# Substitutions in an antibody Fv modelled against a DUF2442 protein

The target was a bacterial DUF2442 domain-containing protein, possibly a single domain of it, and the binder was an antibody Fv.

Target: MDITHVEAIANHRLRVTFREHGSKIFDLRPYLGKGIFKELKNERYFRKVRIVRGGIEWPHQQDLSAETLYYRSVPLR

Starting Fv: VH: QVQLQESGPGLVEPSGTLSLTCAVSGGSLSKSNAWTWVRQTPGTGLEWIGEIDHLEVPLYNPSLKSRVTISVDKSKNQFSLKLSSVIAADTAAYYCARWKARYRAIDYWGQGTLVTVSS VL: DIQMTQSPSSLSASVGDRVSITCRASQNIGNYLNWYQQKPGKAPKLLINAASRLQSGVPSRVSGSGSGTDFTLTISSLQSEDFATYYCQQSYDLPLTFGQGTKVEIK

Structure prediction before any mutation:
Amino acid sequence: MDITHVEAIANHRLRVTFREHGSKIFDLRPYLGKGIFKELKNERYFRKVRIVRGGIEWPHQQDLSAETLYYRSVPLR
Amino acid sequence: QVQLQESGPGLVEPSGTLSLTCAVSGGSLSKSNAWTWVRQTPGTGLEWIGEIDHLEVPLYNPSLKSRVTISVDKSKNQFSLKLSSVIAADTAAYYCARWKARYRAIDYWGQGTLVTVSS
Amino acid sequence: DIQMTQSPSSLSASVGDRVSITCRASQNIGNYLNWYQQKPGKAPKLLINAASRLQSGVPSRVSGSGSGTDFTLTISSLQSEDFATYYCQQSYDLPLTFGQGTKVEIK
């Protein structure tokens, strides 16, 4: 499962593009109350997301696997 | 090696709350899996109810979302299902199970427990 | 929701027969399709993930094929332990959805 693009968009959501499966929307809001993910409430920090091998991460080691992003994302509307 | 065992009352009154617990041995919640509930009725077959991931974030089938709660107790290595406002159509065999992200599949299932909604 | 339609709903076969069960998705699901076997009174057991990848301990007479919308489970030489109900299930999108099942009975 390869991610080719990730973009922070409004309302703490991510547009995630997968090599062979197009783009999907992942909603991070259910995660914002969980441990180190609380820091992502800050919109400027949220925008610092980067693609890494096997998923995405933020500078202070919040991470999500490509499998979680694909499985829990919805198709673009 | 992973074993899952459902427990809870087998009989629930209409409008009451179905409450089940799954005891897990031989494995724990991680980034690579999720704890899952599936039910099976004689007439409608298998239906995914929902799951909870390692960050304790649940996802629910939209058909049940207003009535379902899935939670985890990491200290006991257990997770639970509550389904409120039950009706006769909620009579089913209920399975707890493990979602394995690497396979994108449910790779271990409990033996199931029948819950009957009756007066 | 992605609907999964299996055919046939049931079939009768003898030991040694070749059996094929089809599963059709209401939209393209790539290869994100699983097959489960369920015997009476037991939980389902995962046989195949990703359309064609056999799980450990599943005999080689069982195989899966297809992609997109049309998928097939084949048992090349049916054995007595293969009499069960078989379910396909898409793992492409939530909610996860299952086919209605195909019961394989002894003739």

The site comprised helical residues P30, Y31, F37, E67 and Y70 to R72, strand residues H21 and D63 to S65, and loop residues M1 and K34. Numbering is sequential along each chain. All structures, and all judgments of whether binding rose, fell or held, were computed rather than measured. Each variant was compared with its parent, the best design at that point.

## 1. Heavy-chain 55

The first substitution was L to S at heavy-chain position 55, in CDR-H2, where leucine packed against target Y31 and F37. Predicted binding was reduced, and no reliable pose emerged. Small, polar serine probably could not cover the two aromatic rings.

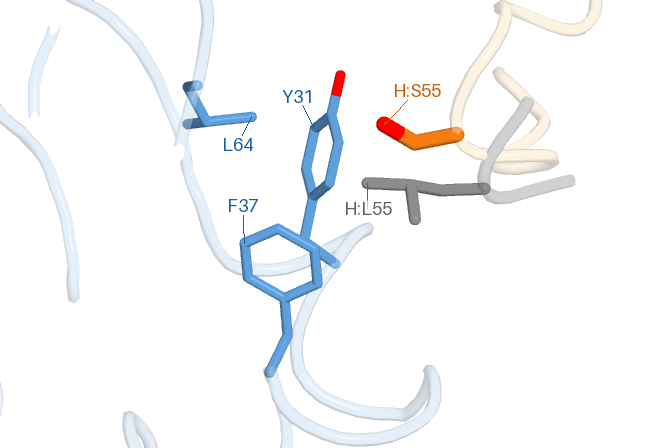
Heavy-chain L to S at position 55 near target Y31 and F37, with the old side chain gray, the new one orange and target residues blue. Only one of the repeated predictions is pictured each time, with dashes for its possible hydrogen bonds; the text follows the consensus of the predictions, so the two can differ.

## 2. Heavy-chain 31 and 57, light-chain 94

Heavy-chain K to E at position 31 and V to Y at 57 accompanied light-chain L to V at 94. K31 formed a salt bridge with target D63, V57 packed against target P30, Y31 and K34, and L94 against target Y71. The predicted effect was negative, and the pose uncertain. Repulsion from D63 or crowding at 57 could have been responsible.

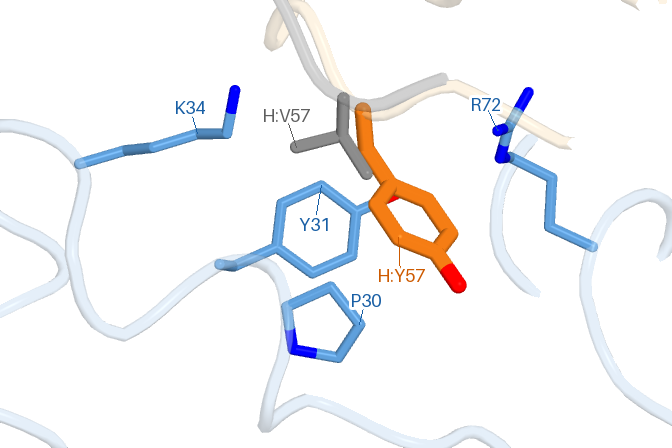
Heavy-chain V to Y at position 57, with target P30, Y31, K34 and R72.

## 3. Light-chain 93

D to Y at light-chain position 93 replaced a CDR-L3 residue that only grazed target K24, S73 and P75. Predicted binding fell, with no dependable pose. Losing a negative charge near K24 may have mattered, but such faint contacts explained little.

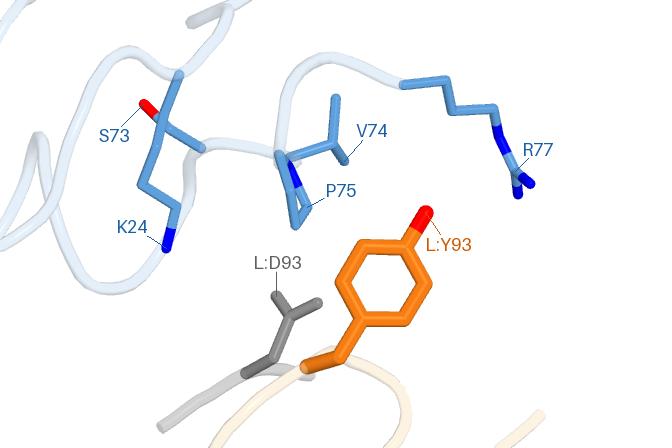
Light-chain D to Y at position 93, with target K24, S73 and P75.

## 4. Heavy-chain 55

The leucine against target Y31 and F37 underwent another substitution, L to Q at heavy-chain position 55. Predicted binding was reduced, and the Fv could not be placed confidently. Glutamine is much closer to leucine in size than serine is, suggesting that this patch also needed nonpolar character.

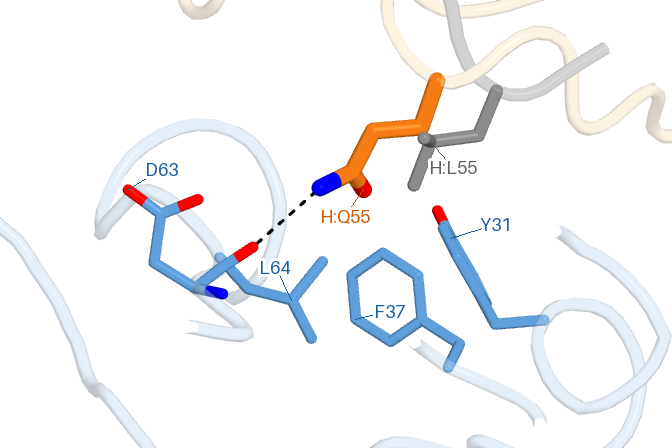
Heavy-chain L to Q at position 55, with target Y31 and F37.

## 5. Heavy-chain 101, light-chain 94 and 96

This variant combined heavy-chain A to Y at position 101 with light-chain L to E at 94 and L to D at 96. The alanine lay against target E67, and both leucines against target Y71. The predicted effect was negative, with no trustworthy pose. Two carboxylates would make a poor nonpolar cradle for Y71, although the bulk at 101 may also have interfered.

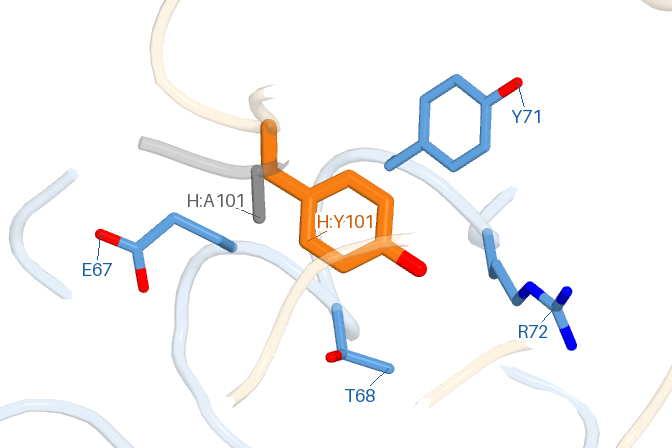
Heavy-chain A to Y at position 101, with target E67 and Y71.

## 6. Heavy-chain 31 and 51, light-chain 92

Heavy-chain K to Q at position 31 and E to I at 51 were paired with light-chain Y to F at 92. K31 and E51 formed salt bridges with target D63 and R72, respectively; E51 also hydrogen-bonded to target Y71, while Y92 brushed target K24 and Y70. Predicted binding declined and the pose was unresolved, plausibly because neutral side chains could sustain neither salt bridge.

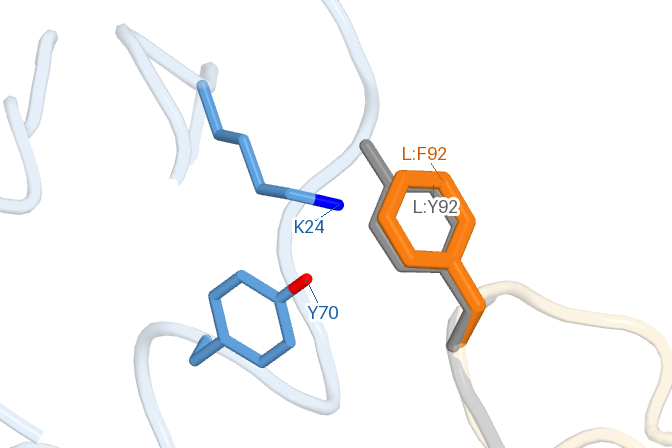
Light-chain Y to F at position 92, laid onto the parent's pose, with target K24 and Y70.

## 7. Heavy-chain 57 and 59, light-chain 93

The substitutions were heavy-chain V to W at position 57 and L to I at 59, and light-chain D to K at 93. V57 sat against target P30, Y31 and K34, L59 against target R72, and D93 near target K24. Predicted binding was reduced, without a credible pose. As in variant 2, a large ring may have overfilled the valine's space, though it was not tested alone.

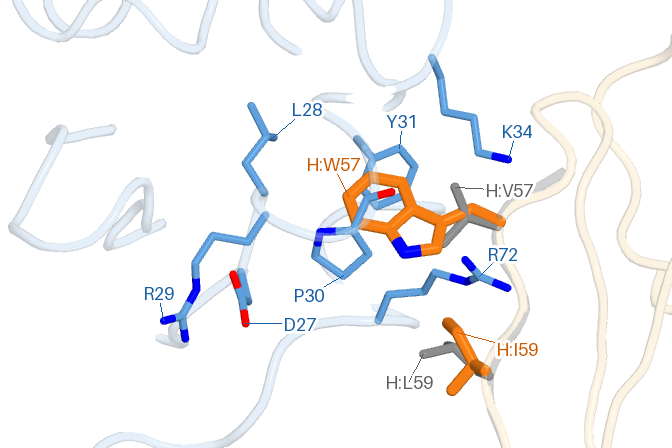
Heavy-chain V to W at position 57 and L to I at 59, laid onto the parent's pose, with target P30, Y31, K34 and R72.

## 8. Heavy-chain 102 and 106, light-chain 92

Heavy-chain R to L at position 102 and I to F at 106 accompanied light-chain Y to H at 92. Neither CDR-H3 residue had steady target contact, and Y92 only skimmed target K24 and Y70. Predicted binding was greatly improved, and this variant became the parent.

Light-chain H92 and S91 gained backbone hydrogen bonds to target Y70 and Y71, respectively. Heavy-chain E51 lost its contacts with Y71, while R104 traded packing on Y70 for a hydrogen bond to Y71. L102 and F106 made no lasting target contact. CDR-L3 may have settled better against the helix, but no single substitution could be credited.

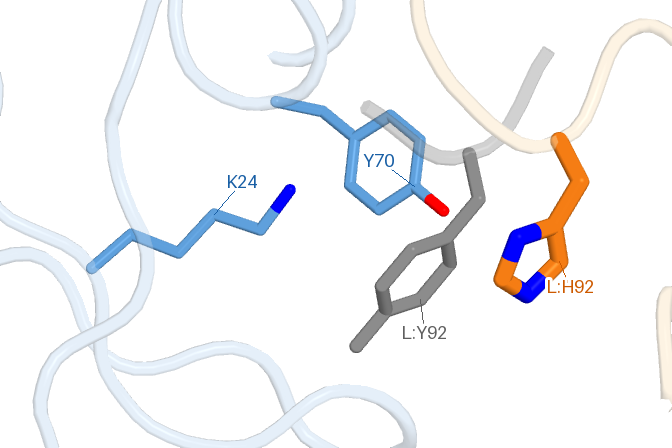
Light-chain Y to H at position 92, with target K24 and Y70.

## 9. Heavy-chain 104, light-chain 32 and 94

Heavy-chain R to S at position 104 was combined with light-chain Y to F at 32 and L to I at 94. R104 hydrogen-bonded to target Y71, Y32 hydrogen-bonded to target H21, and L94 packed on Y71. The predicted effect was negative.

F32 packed against target M1, H21 and Y70, but S104 merely grazed target E67, and I94 scarcely reached Y71. Both backbone hydrogen bonds from variant 8 disappeared. Although heavy-chain E51 regained Y71, the looser hold of CDR-L3 probably outweighed this.

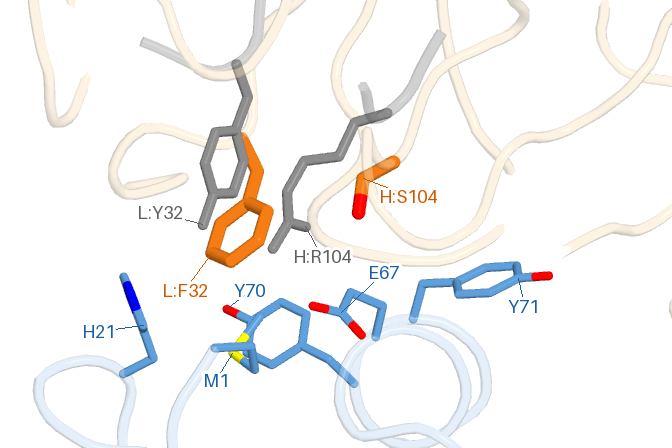
Light-chain Y to F at position 32 and heavy-chain R to S at 104, with target M1, H21, E67, Y70 and Y71.

## 10. Heavy-chain 104

R to K at heavy-chain position 104 replaced the arginine hydrogen-bonded to target Y71. Predicted binding was sharply reduced. Lysine made only glancing contact with target M1 and E67, and light-chain H92 lost its backbone hydrogen bond to target Y70. In this parent, positive charge alone apparently could not replace arginine's longer reach and multiple hydrogen-bond donors.

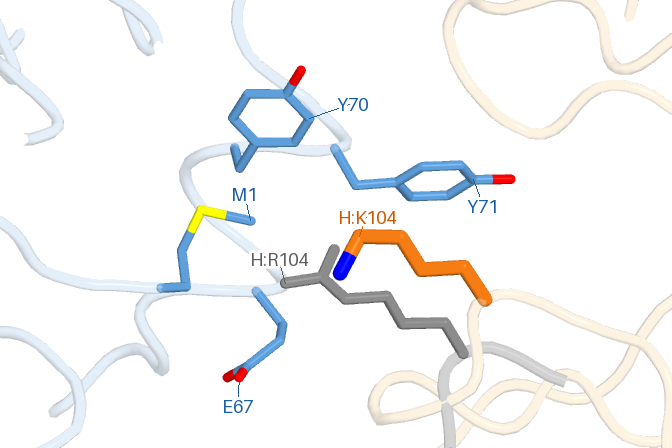
Heavy-chain R to K at position 104, with target M1, E67, Y70 and Y71.

## 11. Heavy-chain 32 and 104, light-chain 32

Heavy-chain S to K at position 32 and R to K at 104 joined light-chain Y to F at 32. The serine had no steady target contact, the arginine hydrogen-bonded to target Y71, and the tyrosine to target H21. The predicted effect was positive, and all three were carried forward.

K104 now packed on target M1, F32 contacted target M1, H21 and Y70, and K32 made no persistent contact. F32 and K104 may have packed cooperatively around M1, though a role for K32 could not be excluded. The value of lysine at 104 evidently depended on its context.

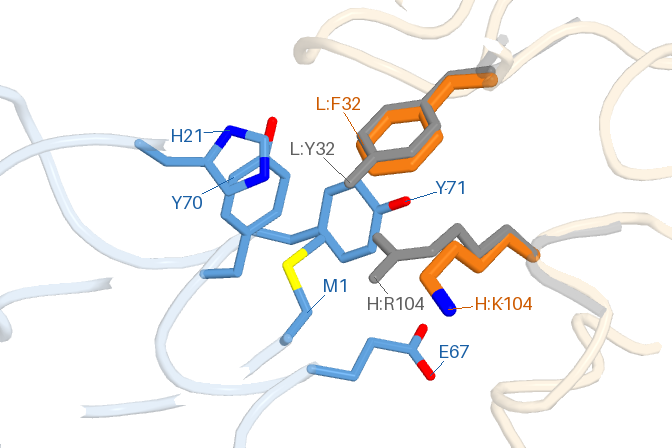
Light-chain Y to F at position 32 and heavy-chain R to K at 104, with target M1, H21 and Y70.

## 12. Heavy-chain 52, 56 and 104

The heavy-chain substitutions were I to W at position 52, E to K at 56 and K to S at 104. I52 brushed target R72, E56 made a backbone hydrogen bond with target K34, and K104 packed on target M1. Predicted binding dropped steeply, leaving no reliable pose. Distortion of CDR-H2, positive charge beside K34 and lost M1 packing were all possible causes.

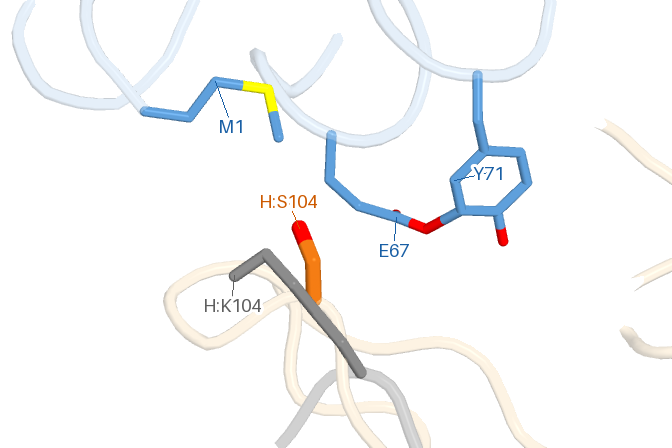
Heavy-chain K to S at position 104, with target M1, E67 and Y71.

## 13. Light-chain 32, 92 and 95

The light-chain substitutions were F to Y at position 32, H to R at 92 and P to L at 95. F32 packed on target M1, H21 and Y70, H92 made a backbone hydrogen bond with Y70, and P95 had no steady contact. Predicted binding was reduced.

The pose shifted: Y32 hydrogen-bonded to target K24, and R92 packed on target P75. Heavy-chain residues 31 to 33 gained contacts, but light-chain S91 and L94 lost target Y71. Removing the proline may have reshaped CDR-L3, though its effect was not isolated.

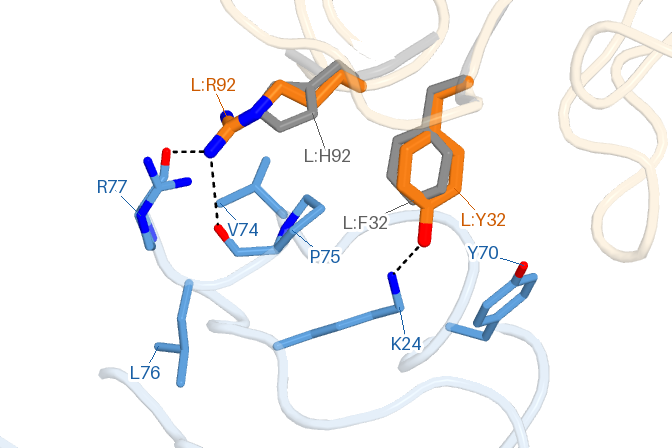
Light-chain F to Y at position 32 and H to R at 92, with the parent laid onto the new pose and target K24, Y70 and P75.

## 14. Heavy-chain 55

L to S at heavy-chain position 55 was repeated in the current parent, where leucine still contacted target Y31 and F37. The predicted effect was strongly negative. Serine retained Y31 but lost F37, and heavy-chain D53 lost its hydrogen bond to Y31 and its packing on target R72. Leucine thus appeared to support neighbouring contacts as well as its own.

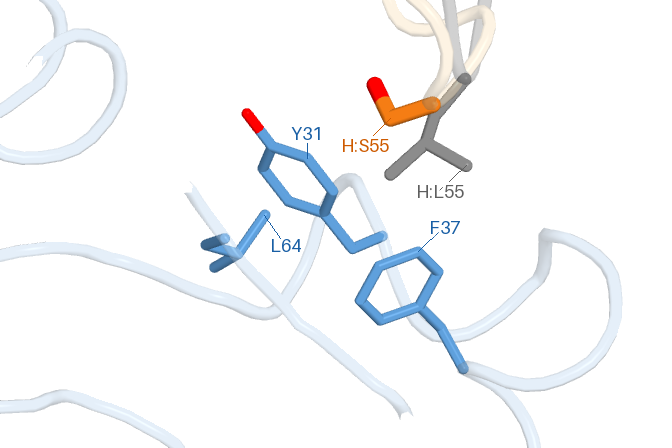
Heavy-chain L to S at position 55, with target Y31 and F37.

## 15. Heavy-chain 55 and 59, light-chain 93

Heavy-chain L to M at position 55 and L to F at 59 accompanied light-chain D to E at 93. L55 packed on target Y31 and F37, L59 on target R72, and D93 grazed target Y70. Predicted binding was reduced.

M55 additionally reached target K34, and F59 reached Y31, while E93 remained peripheral. However, the backbone hydrogen bonds of heavy-chain V57 and light-chain S91 and H92 were lost. The extra packing may have displaced both loops.

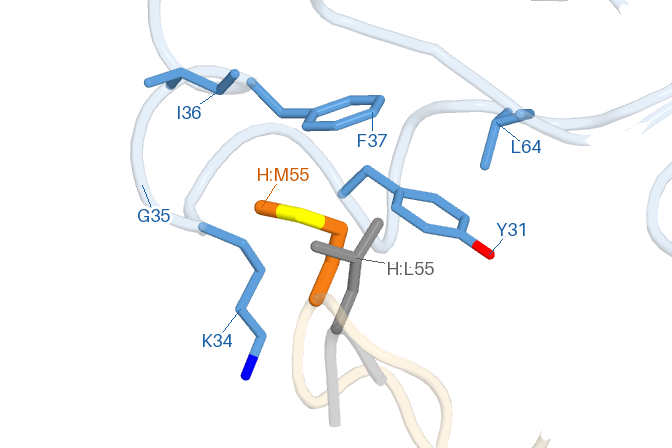
Heavy-chain L to M at position 55, with target Y31, K34 and F37.

## 16. Light-chain 94

L to M at light-chain position 94 replaced a leucine packed against target Y71. Predicted binding was improved, and the substitution was retained. Methionine touched the same residue, so the contacts alone did not explain the gain. Its flexible, sulfur-containing side chain may have fitted the ring better.

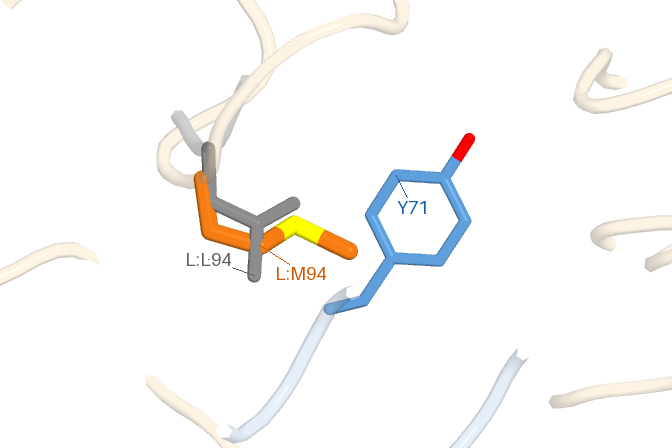
Light-chain L to M at position 94, with target Y71.

## 17. Heavy-chain 52, 55 and 59

The heavy-chain substitutions were I to V at position 52, L to E at 55 and L to I at 59. I52 skimmed target R72, L59 packed against it, and L55 covered target Y31 and F37. A large reduction in binding was predicted, and no convincing pose emerged. A carboxylate on the aromatic patch was the likeliest cause, consistent with the other polar replacements at 55.

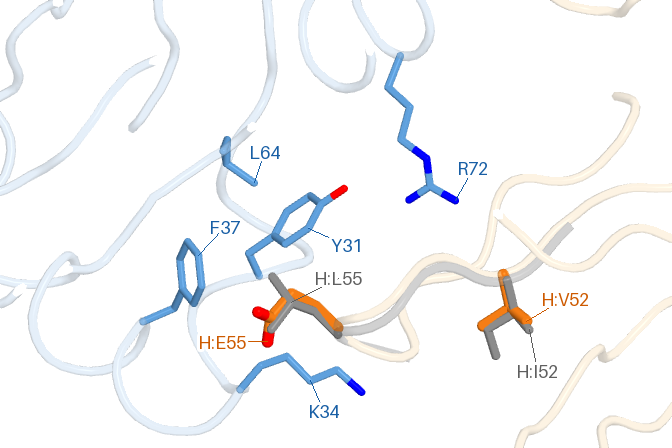
Heavy-chain L to E at position 55 and I to V at 52, with target Y31, F37 and R72.

## The final design

Variant 16 was the best design, with a confidently modelled interface and predicted binding greatly improved over the start. It carried the seven substitutions from variants 8, 11 and 16.

Final Fv: VH: QVQLQESGPGLVEPSGTLSLTCAVSGGSLSKKNAWTWVRQTPGTGLEWIGEIDHLEVPLYNPSLKSRVTISVDKSKNQFSLKLSSVIAADTAAYYCARWKALYKAFDYWGQGTLVTVSS VL: DIQMTQSPSSLSASVGDRVSITCRASQNIGNFLNWYQQKPGKAPKLLINAASRLQSGVPSRVSGSGSGTDFTLTISSLQSEDFATYYCQQSHDMPLTFGQGTKVEIK

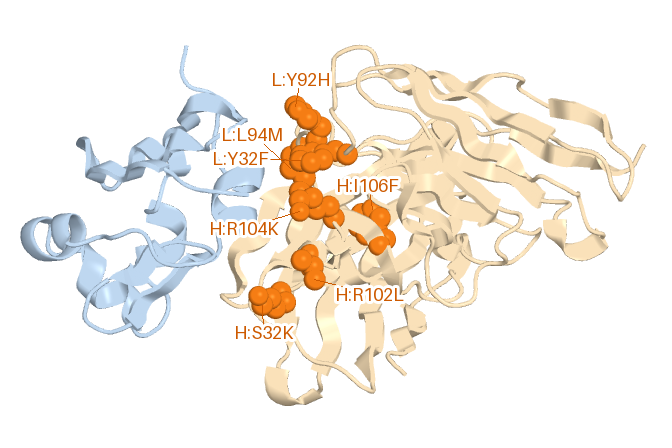
The final complex, with the target pale blue, the binder pale orange and side chains that differ from the start as orange spheres.

## What the predictions favor

On the heavy chain, the predictions favored leucine at 55 against target Y31 and F37, with compact V57 beside it. Acidic E51 and D53, together with L59, held target R72, while basic K31 paired with target D63.

Target Y71 was best served by nonpolar packing from heavy-chain W99 and light-chain M94, with light-chain S91 and H92 making backbone hydrogen bonds to Y71 and Y70. Light-chain F32 and heavy-chain K104 covered target M1, a pairing favored in the presence of heavy-chain K32.

The predictions argued most clearly against polar residues at heavy-chain 55, and against lysine at 104 as a lone substitution. On evidence from combined substitutions, they also disfavored large rings at heavy-chain 57, acids at light-chain 94 and 96, and removal of the salt bridges. Extra packing did not appear to compensate for losing the CDR-L3 backbone hydrogen bonds.